The target was a flavodoxin-like domain-containing protein.

Target sequence: MNRAVVYYSLSGNTKEAAKVIARKLGAKIFEIDLVKPLPKNTVRQMIVGGMQSTFGRRPKIKGVPDNIDYYDEIILGMPVWAGMPASPVNTFIKNYGVADKIDAVFTFSGGGDNDRCLLQLSKSLKNLKNQVALADRNSNAAKDNQEKLEKFVMSIK

Starting minibinder: SEIEEKLRFFAREFKRFSKGLNRDELREVAEGIARDFHHFLEESYGGPLTPEETRRKFFSLVFS

Structure prediction before any mutation:
């Protein structure tokens, strides 16, 4: 089985978890990012990011490997924006012919809740089997991240 | 309406994330966001509001 971890990370939380998951599964790891960056002002960045997600935008992305079709299983990581998947993730799911291979997702939010985001993802990811909702490192809910992550990895193996 | 629901949602998000900004910063950022929001409305709904109507509605929710 050829596994890849693909992730988008704005503040580093998703990136750190992606590294742990890839190491434990022996998976290749790929970071995707926006071609056109979000505004630099933190408040405007948060709001515009949420707008992209809410309006269902699929901004151009970079970092998807040319050989993405080689992988049998994709574990997809993202932050939650406005209760939705981050917009670069929408592009990856919709535009790269990989939706049927994405069977596990991990998400980061301020409170560690991803119910609405997962509902939205389930409409596009018909083979989704495993999910985990993690909290940003500055949240009290982040204390449970390690246990949740270990269970998530074990469910994939 | 769906547009009004989105206006209210993003006005609440702006208020939440903009705590700590001074008056001039608040106005400047809110104006930028209103322009961004208008672009999203125009692309998604075919321009149901003018830029000035969008700004007025957003500011009313943020600064009321």
């Amino acid at each position: 089985m050829n596994r890849a971890v693909v992730y988008y990370s704005l503040s580093g939380n998703t990136k750190e978890a992606a590294k742990v998951i890839a190491r434990k599964l022996g998976a290749k790891i790929f970071e995707i990012d926006l071609v056109k960056p979000l505004p630099k002002n933190t408040v405007r960045q948060m709001i515009v990011g949420g707008m992209q997600s809410t309006f269902g935008r699929r901004p151009k992305i970079k970092g998807v490997p040319d050989n993405i079709d080689y992988y049998d299983e994709i574990i997809l990581g993202m932050p939650v924006w406005a209760g939705m998947p981050a917009s670069p993730v929408n592009t990856f799911i919709k535009n790269y012919g990989v939706a049927d291979k994405i069977d596990a997702v991990f998400t980061f939010s301020g409170g560690g809740d991803n119910d609405r985001c997962l509902l939205q993802l389930s409409k596009s990811l018909k083979n989704l089997k495993n999910q985990v909702a993690l909290a940003d490192r500055n949240s009290n809910a982040a204390k449970d991240n390690q246990e949740k992550l270990e269970k998530f990895v074990m469910s994939i193996k | 309406s769906e547009i009004e629901e989105k206006l209210r949602f993003f006005a609440r998000e702006f208020k939440r994330f903009s705590k700590g900004l001074n008056r001039d910063e608040l106005r400047e950022v809110a104006e930028g966001i209103a322009r961004d929001f208008h672009h999203f409305l125009e692309e998604s709904y075919g321009g149901p509001l003018t830029p000035e109507e969008t700004r007025r509605k957003f500011f009313s929710l943020v600064f009321s």

All structures here were predicted, and every statement about binding was computed from their interfaces rather than measured.

Under F40I/S44A, the predicted interface became much weaker. The binder's Phe40 had lain against target Met51, Gln52, Phe55 and Arg57, while Ser44, a turn further along helix 2, touched Phe55 and hydrogen-bonded to Arg57. The mutant docked differently, with Ile40 only grazing target Thr42 and Ala44 making no lasting contact. The smaller side chains probably could not hold this end of the helix in place. The starting design remained the baseline.

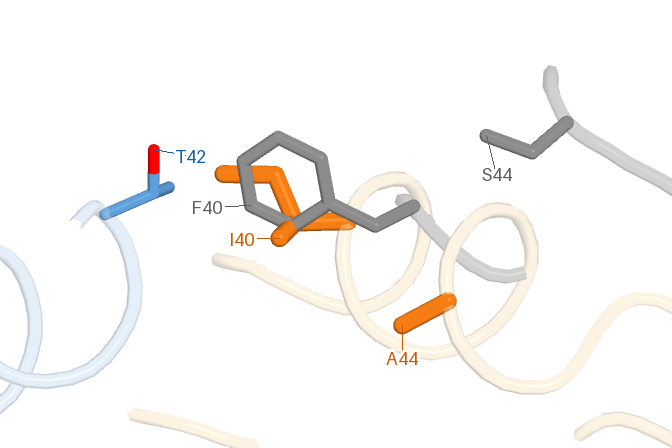
F40I/S44A near target Thr42, with the old binder laid onto the new pose, old side chains in gray, new ones in orange and target residues in blue. These views use one predicted model apiece and draw its polar contacts as dashes; the text counts only contacts that most of the models share.

When F10H/E43D was introduced, we saw tighter predicted binding. On binder helix 1, His10 kept phenylalanine's contacts with target Gly50, Met51 and Thr54 and added a hydrogen bond to Thr54, suggesting that a polar ring suited this spot. The shorter Asp43 lost glutamate's salt bridge to target Arg57. Elsewhere, binder Lys6 gained a hydrogen bond to the Thr54 backbone, and binder Phe14 reached target Ile47. Neither mutation was tested alone, and both entered the baseline.

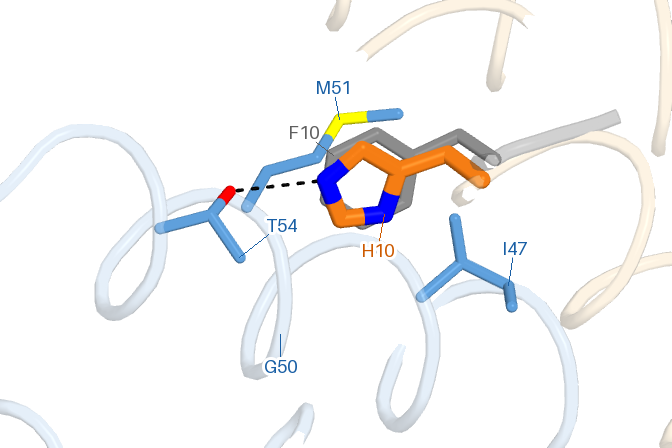
F10H among target Ile47, Gly50, Met51 and Thr54.

The next design carried K6R/S44A, and the computed outcome was essentially no change. Arg6 on helix 1 did what lysine had done, bonding to the target's Thr54 backbone and leaning on its Phe55. Ala44 still touched Phe55 but could not hydrogen-bond to target Arg57, and binder Tyr45 slipped off Phe55. The serine hydroxyl thus seemed dispensable here, which cast suspicion on F40I in the first design. The baseline was unchanged.

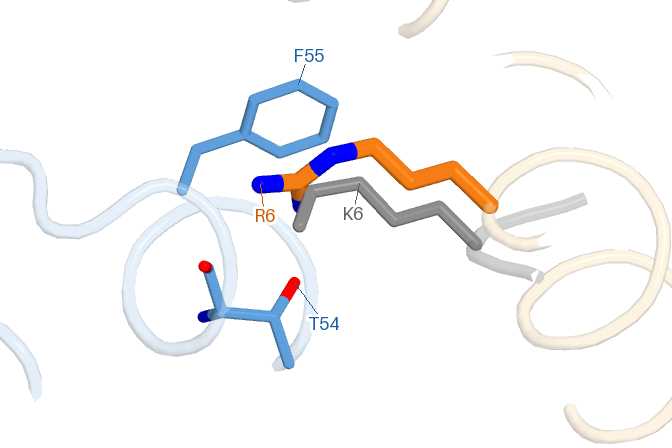
K6R beside target Thr54 and Phe55.

With F17A/I33T, the binder was predicted to hold the target less tightly. Phe17 on helix 1 had covered target Met46 and Ile47, but alanine reached only Met46. Ile33 on helix 2 had touched target Arg44 and Ile47, but threonine kept only Ile47. Thinning the hydrophobic cover from both helices probably explained the loss, and the pair was dropped.

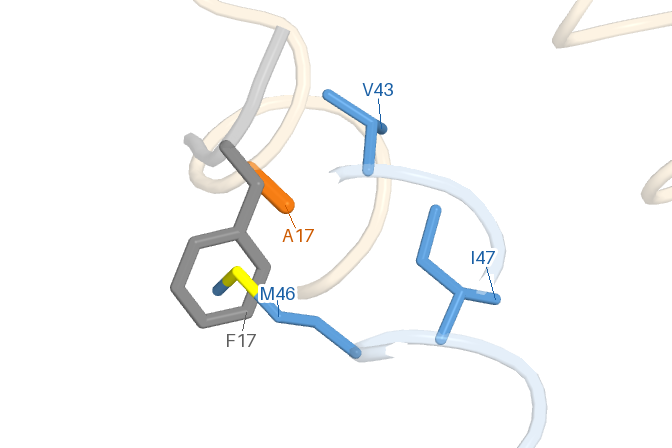
F17A with target Val43, Met46 and Ile47.

K6R/F40M left the modelled binder less tightly bound. Arg6 again reproduced lysine's contacts. Met40 retained target Met51, Gln52 and Phe55 but lost Val48 and Arg57, both within the ring's reach in the baseline. Binder Leu21 picked up target Val43, while binder Tyr45 left Phe55. A flexible thioether may have been a poor substitute for a broad aromatic face, and neither mutation was kept.

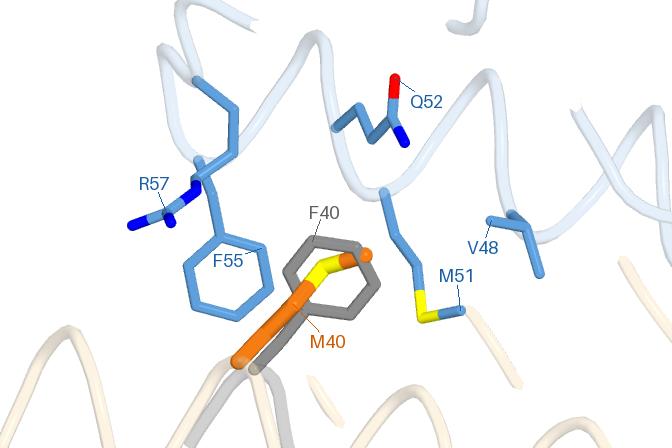
F40M among target Val48, Met51, Gln52, Phe55 and Arg57.

Swapping in E13P/S44G gave a much weaker predicted binder, which could not be placed reliably on the target. Binder Glu13 had only brushed target Ile47, whereas Ser44 had engaged target Phe55 and Arg57. Proline interrupts a helix's backbone hydrogen bonding and glycine makes it more flexible, so the damage may have been to the two helices themselves. The baseline stood.

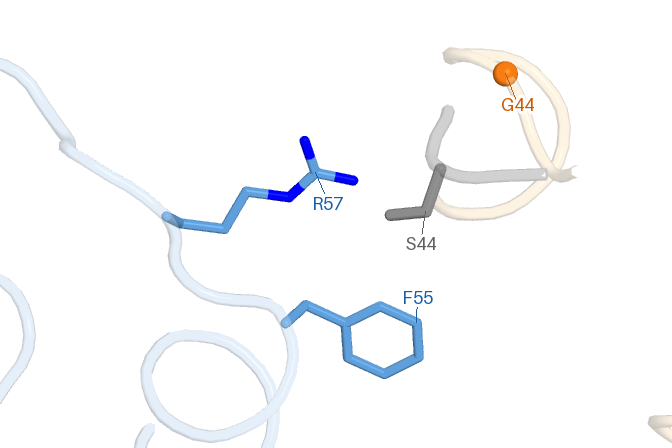
S44G laid onto the earlier design's pose, beside target Phe55 and Arg57.

Under K6V/F40E, the computed interface weakened sharply, and no trustworthy docking emerged. Valine lacked the long, amine-tipped chain with which binder Lys6 could reach target Thr54 and Phe55. Glutamate at binder position 40 would have brought a charge against target Val48, Met51 and Phe55, a cost that nearby Arg57 might not have repaid. Both mutations were discarded.

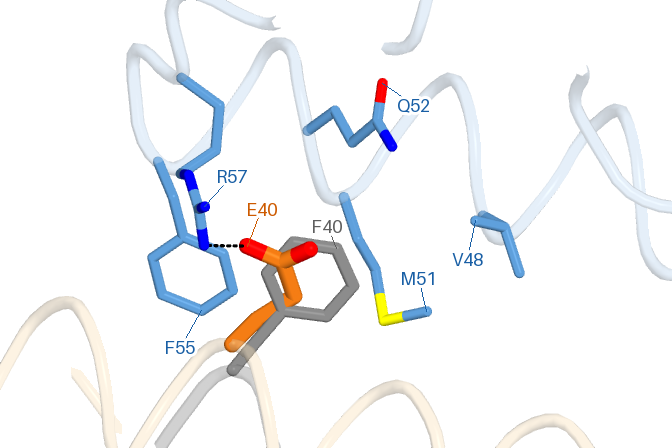
F40E with target Val48, Met51, Gln52, Phe55 and Arg57.

On introducing K6R/I33M, we saw far looser predicted binding and an uncertain placement, so the baseline stayed. Arg6 had preserved lysine's contacts twice, which pointed toward binder position 33 without proving it. Isoleucine's compact, branched shape may have fitted against target Arg44 and Ile47 in a way that the longer methionine could not.

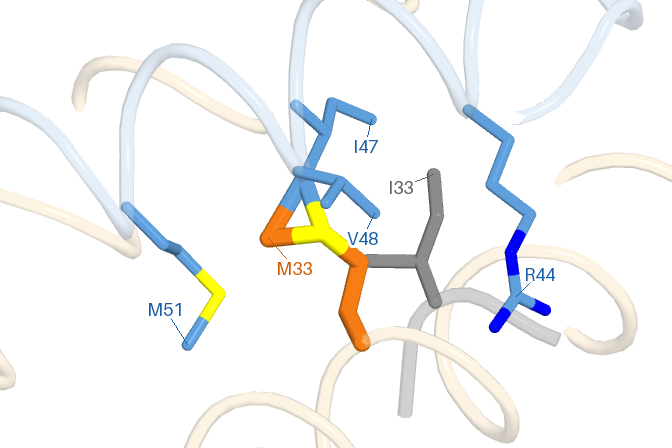
I33M near target Arg44, Ile47, Val48 and Met51.

The binder then received S18E/D36N, and the result was a steep decline in predicted binding. Asp36 on helix 2 had formed a salt bridge with target Arg44 and rested on target Val48, and asparagine offered similar bulk without the charge. Ser18 on helix 1 had skimmed target Val43, a hydrophobic neighbour unlikely to welcome glutamate. Without a dependable model of the complex, either explanation remained possible, and the design was set aside.

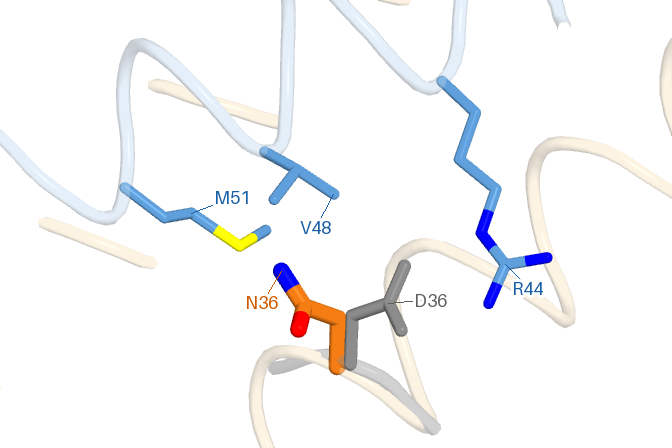
D36N superposed on the earlier design's pose, with target Arg44, Val48 and Met51.

With H10R/L21A, the binder appeared far less tightly bound in the prediction, and its position was unresolved. Arginine may have been unable to reproduce the fit of the His10 ring against target Gly50, Met51 and Thr54. Leu21, in a binder loop, had made only glancing contact with target Val43, though shortening it could also have mattered. Neither mutation went forward.

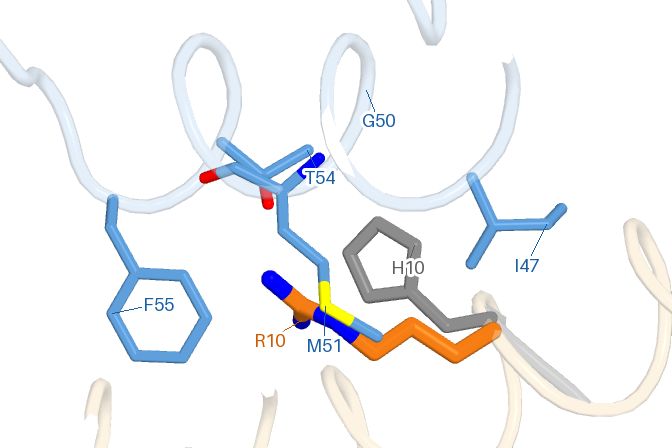
H10R laid onto the earlier design's pose, among target Ile47, Gly50, Met51, Thr54 and Phe55.

G32N/L41F left the binder with much lower expected affinity and no credible docking, so it too was dropped. Both mutations added bulk to helix 2, where Gly32 had lain just within reach of target Arg44 and Leu41 had rested on target Phe55. Crowding was plausible, but there were no reliable new contacts to confirm it.

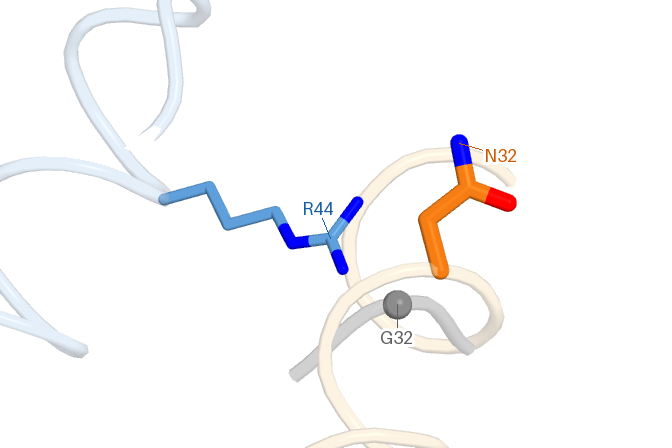
G32N placed on the earlier design's pose, next to target Arg44.

Swapping in E13F/V29T produced a far weaker binder in the calculation. Phe13 did gain contacts with target Ile47 and Ala82, and binder Leu21 met target Val43. However, Val29 on helix 2 had nestled against target Val43 and Arg44, whereas the more polar threonine scarcely reached target Asn41 and Val43. Binder Phe14 also lost Val43, and Phe17 lost Ile47. The added contacts apparently did not make up for the disturbed ones, and the baseline held.

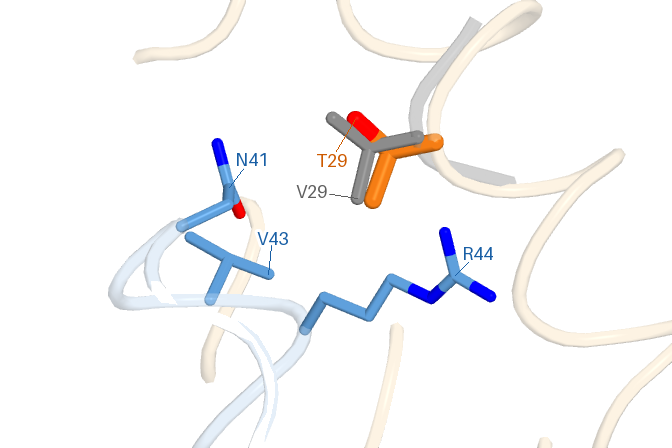
V29T beside target Asn41, Val43 and Arg44.

Under K6Y/E13M, the modelled interface became far weaker, with no well-defined arrangement. Lysine and arginine at binder position 6 had both bonded to the target's Thr54 backbone while lying along its Phe55, which a rigid tyrosine might not manage. Met13 removed a charge from helix 1 at a position that had hardly met the target. The pair was not retained.

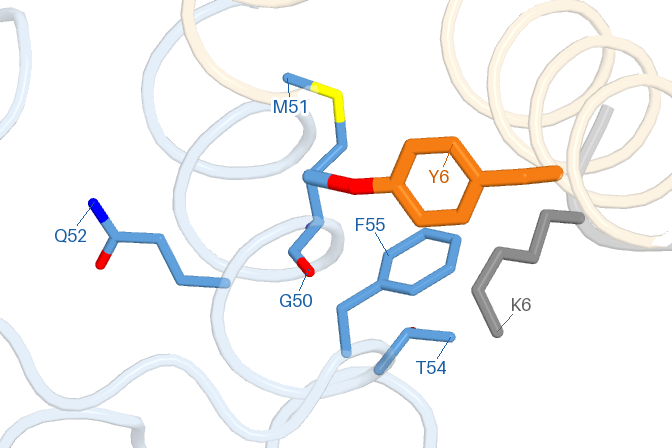
K6Y with target Gly50, Met51, Gln52, Thr54 and Phe55.

When E13L/Y45N went in, we saw much looser computed binding. Leu13, like glutamate, merely grazed target Ile47. In the loop after helix 2, Tyr45 had leaned on target Phe55, but asparagine found no stable partner. Binder Ser44 also lost its packing against Phe55, as did Phe17 against Ile47. Removing the ring may have loosened this end of the interface, and the baseline was kept.

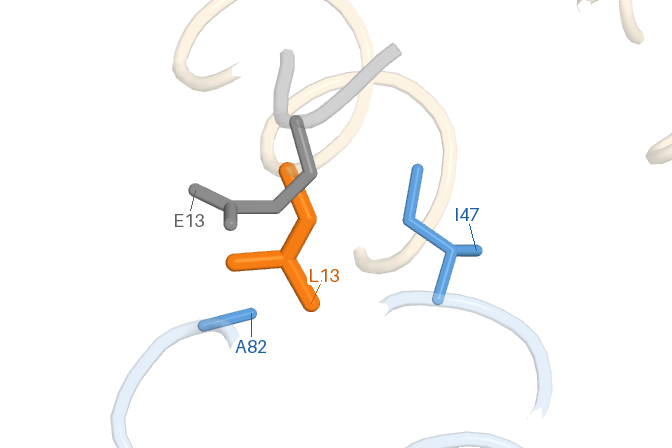
E13L near target Ile47 and Ala82.

Another design carried E13K/D36E, and predicted binding fell heavily, leaving no reliable complex to inspect. Glu36 kept the binder's negative charge, but its extra methylene may have spoiled the salt bridge to target Arg44. Lys13 reversed a charge on helix 1. Every design that replaced Glu13 had fared badly, always alongside a second mutation, and its faint target contact did not explain why. Neither change was adopted.

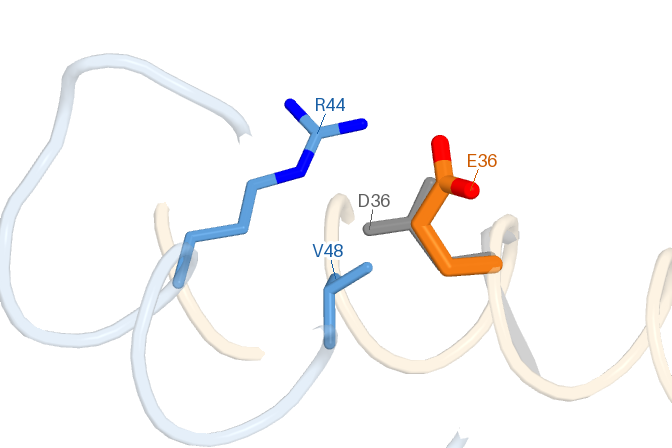
D36E overlaid on the earlier design's pose, with target Arg44 and Val48.

With L41S/Y45F, the binder was predicted to grip the target more tightly. Leu41 and Tyr45 had both touched target Phe55. Now the pose shifted, Ser41 made no persistent contact, and Phe45 settled on target Met51, a suitably nonpolar partner. Binder Ile3 reached Phe55, Lys6 packed against target Thr54, and His39 made a backbone hydrogen bond to target Lys36. In exchange, the binder's Phe17, Phe37 and Phe40 lost target Ile47, Phe55 and Met51, respectively. The gain probably came from this overall reseating, which could not be assigned to either mutation alone. Both were kept.

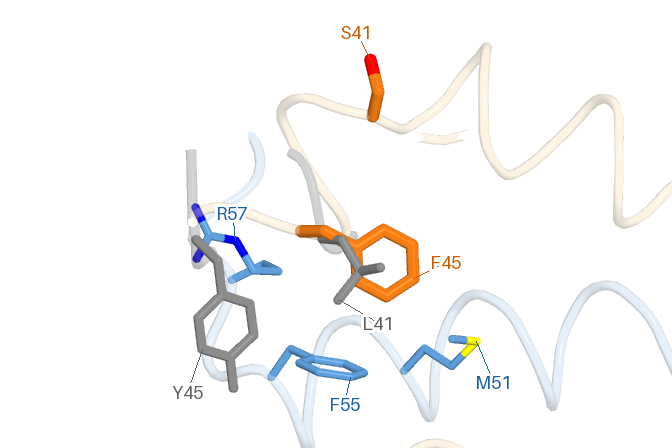
L41S/Y45F with target Met51, Phe55 and Arg57, the old binder laid onto the new pose.

That design, carrying F10H/L41S/E43D/Y45F, was the best overall, with a confidently modelled interface and far better predicted binding than the start.

Final sequence: SEIEEKLRFHAREFKRFSKGLNRDELREVAEGIARDFHHFSEDSFGGPLTPEETRRKFFSLVFS

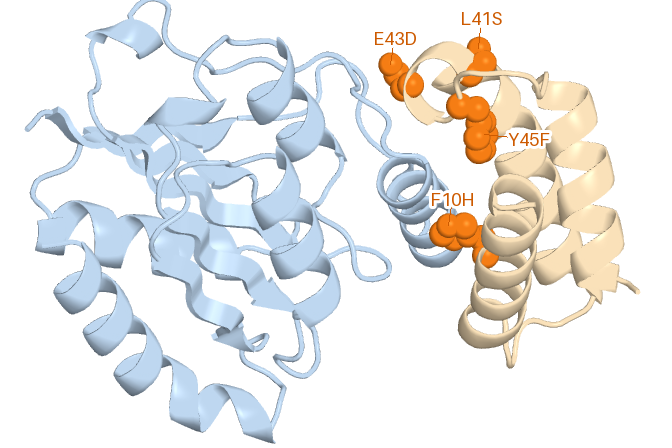
The whole final complex, with the target in pale blue, the binder in pale orange and side chains that differ from the start as orange spheres.

Overall, the predictions favored hydrophobic cover for the target's helical Val43, Met46, Ile47, Val48, Met51 and Phe55. The binder supplied it through Ile3, Leu7, Phe14 and Phe17 on helix 1, Val29, Ile33, Phe37 and Phe40 on helix 2, and Phe45 in the loop, while Phe9 covered target Ala82. Around this they favored a few polar contacts: a long basic side chain at binder position 6 and histidine at 10 for target Thr54, and aspartate at 36 for target Arg44. In the final pose, binder His39 and Asp43 also engaged target Lys36, the latter through a salt bridge, and a small serine sufficed at 41 alongside Phe45.

Because the mutations came in pairs, the cautions were inferences. The predictions disfavored designs that removed the binder's rings at 10, 17, 40 or 45, reshaped Val29 or Ile33, altered the charge or length of Asp36, replaced Glu13, or put helix-breaking residues into the helices.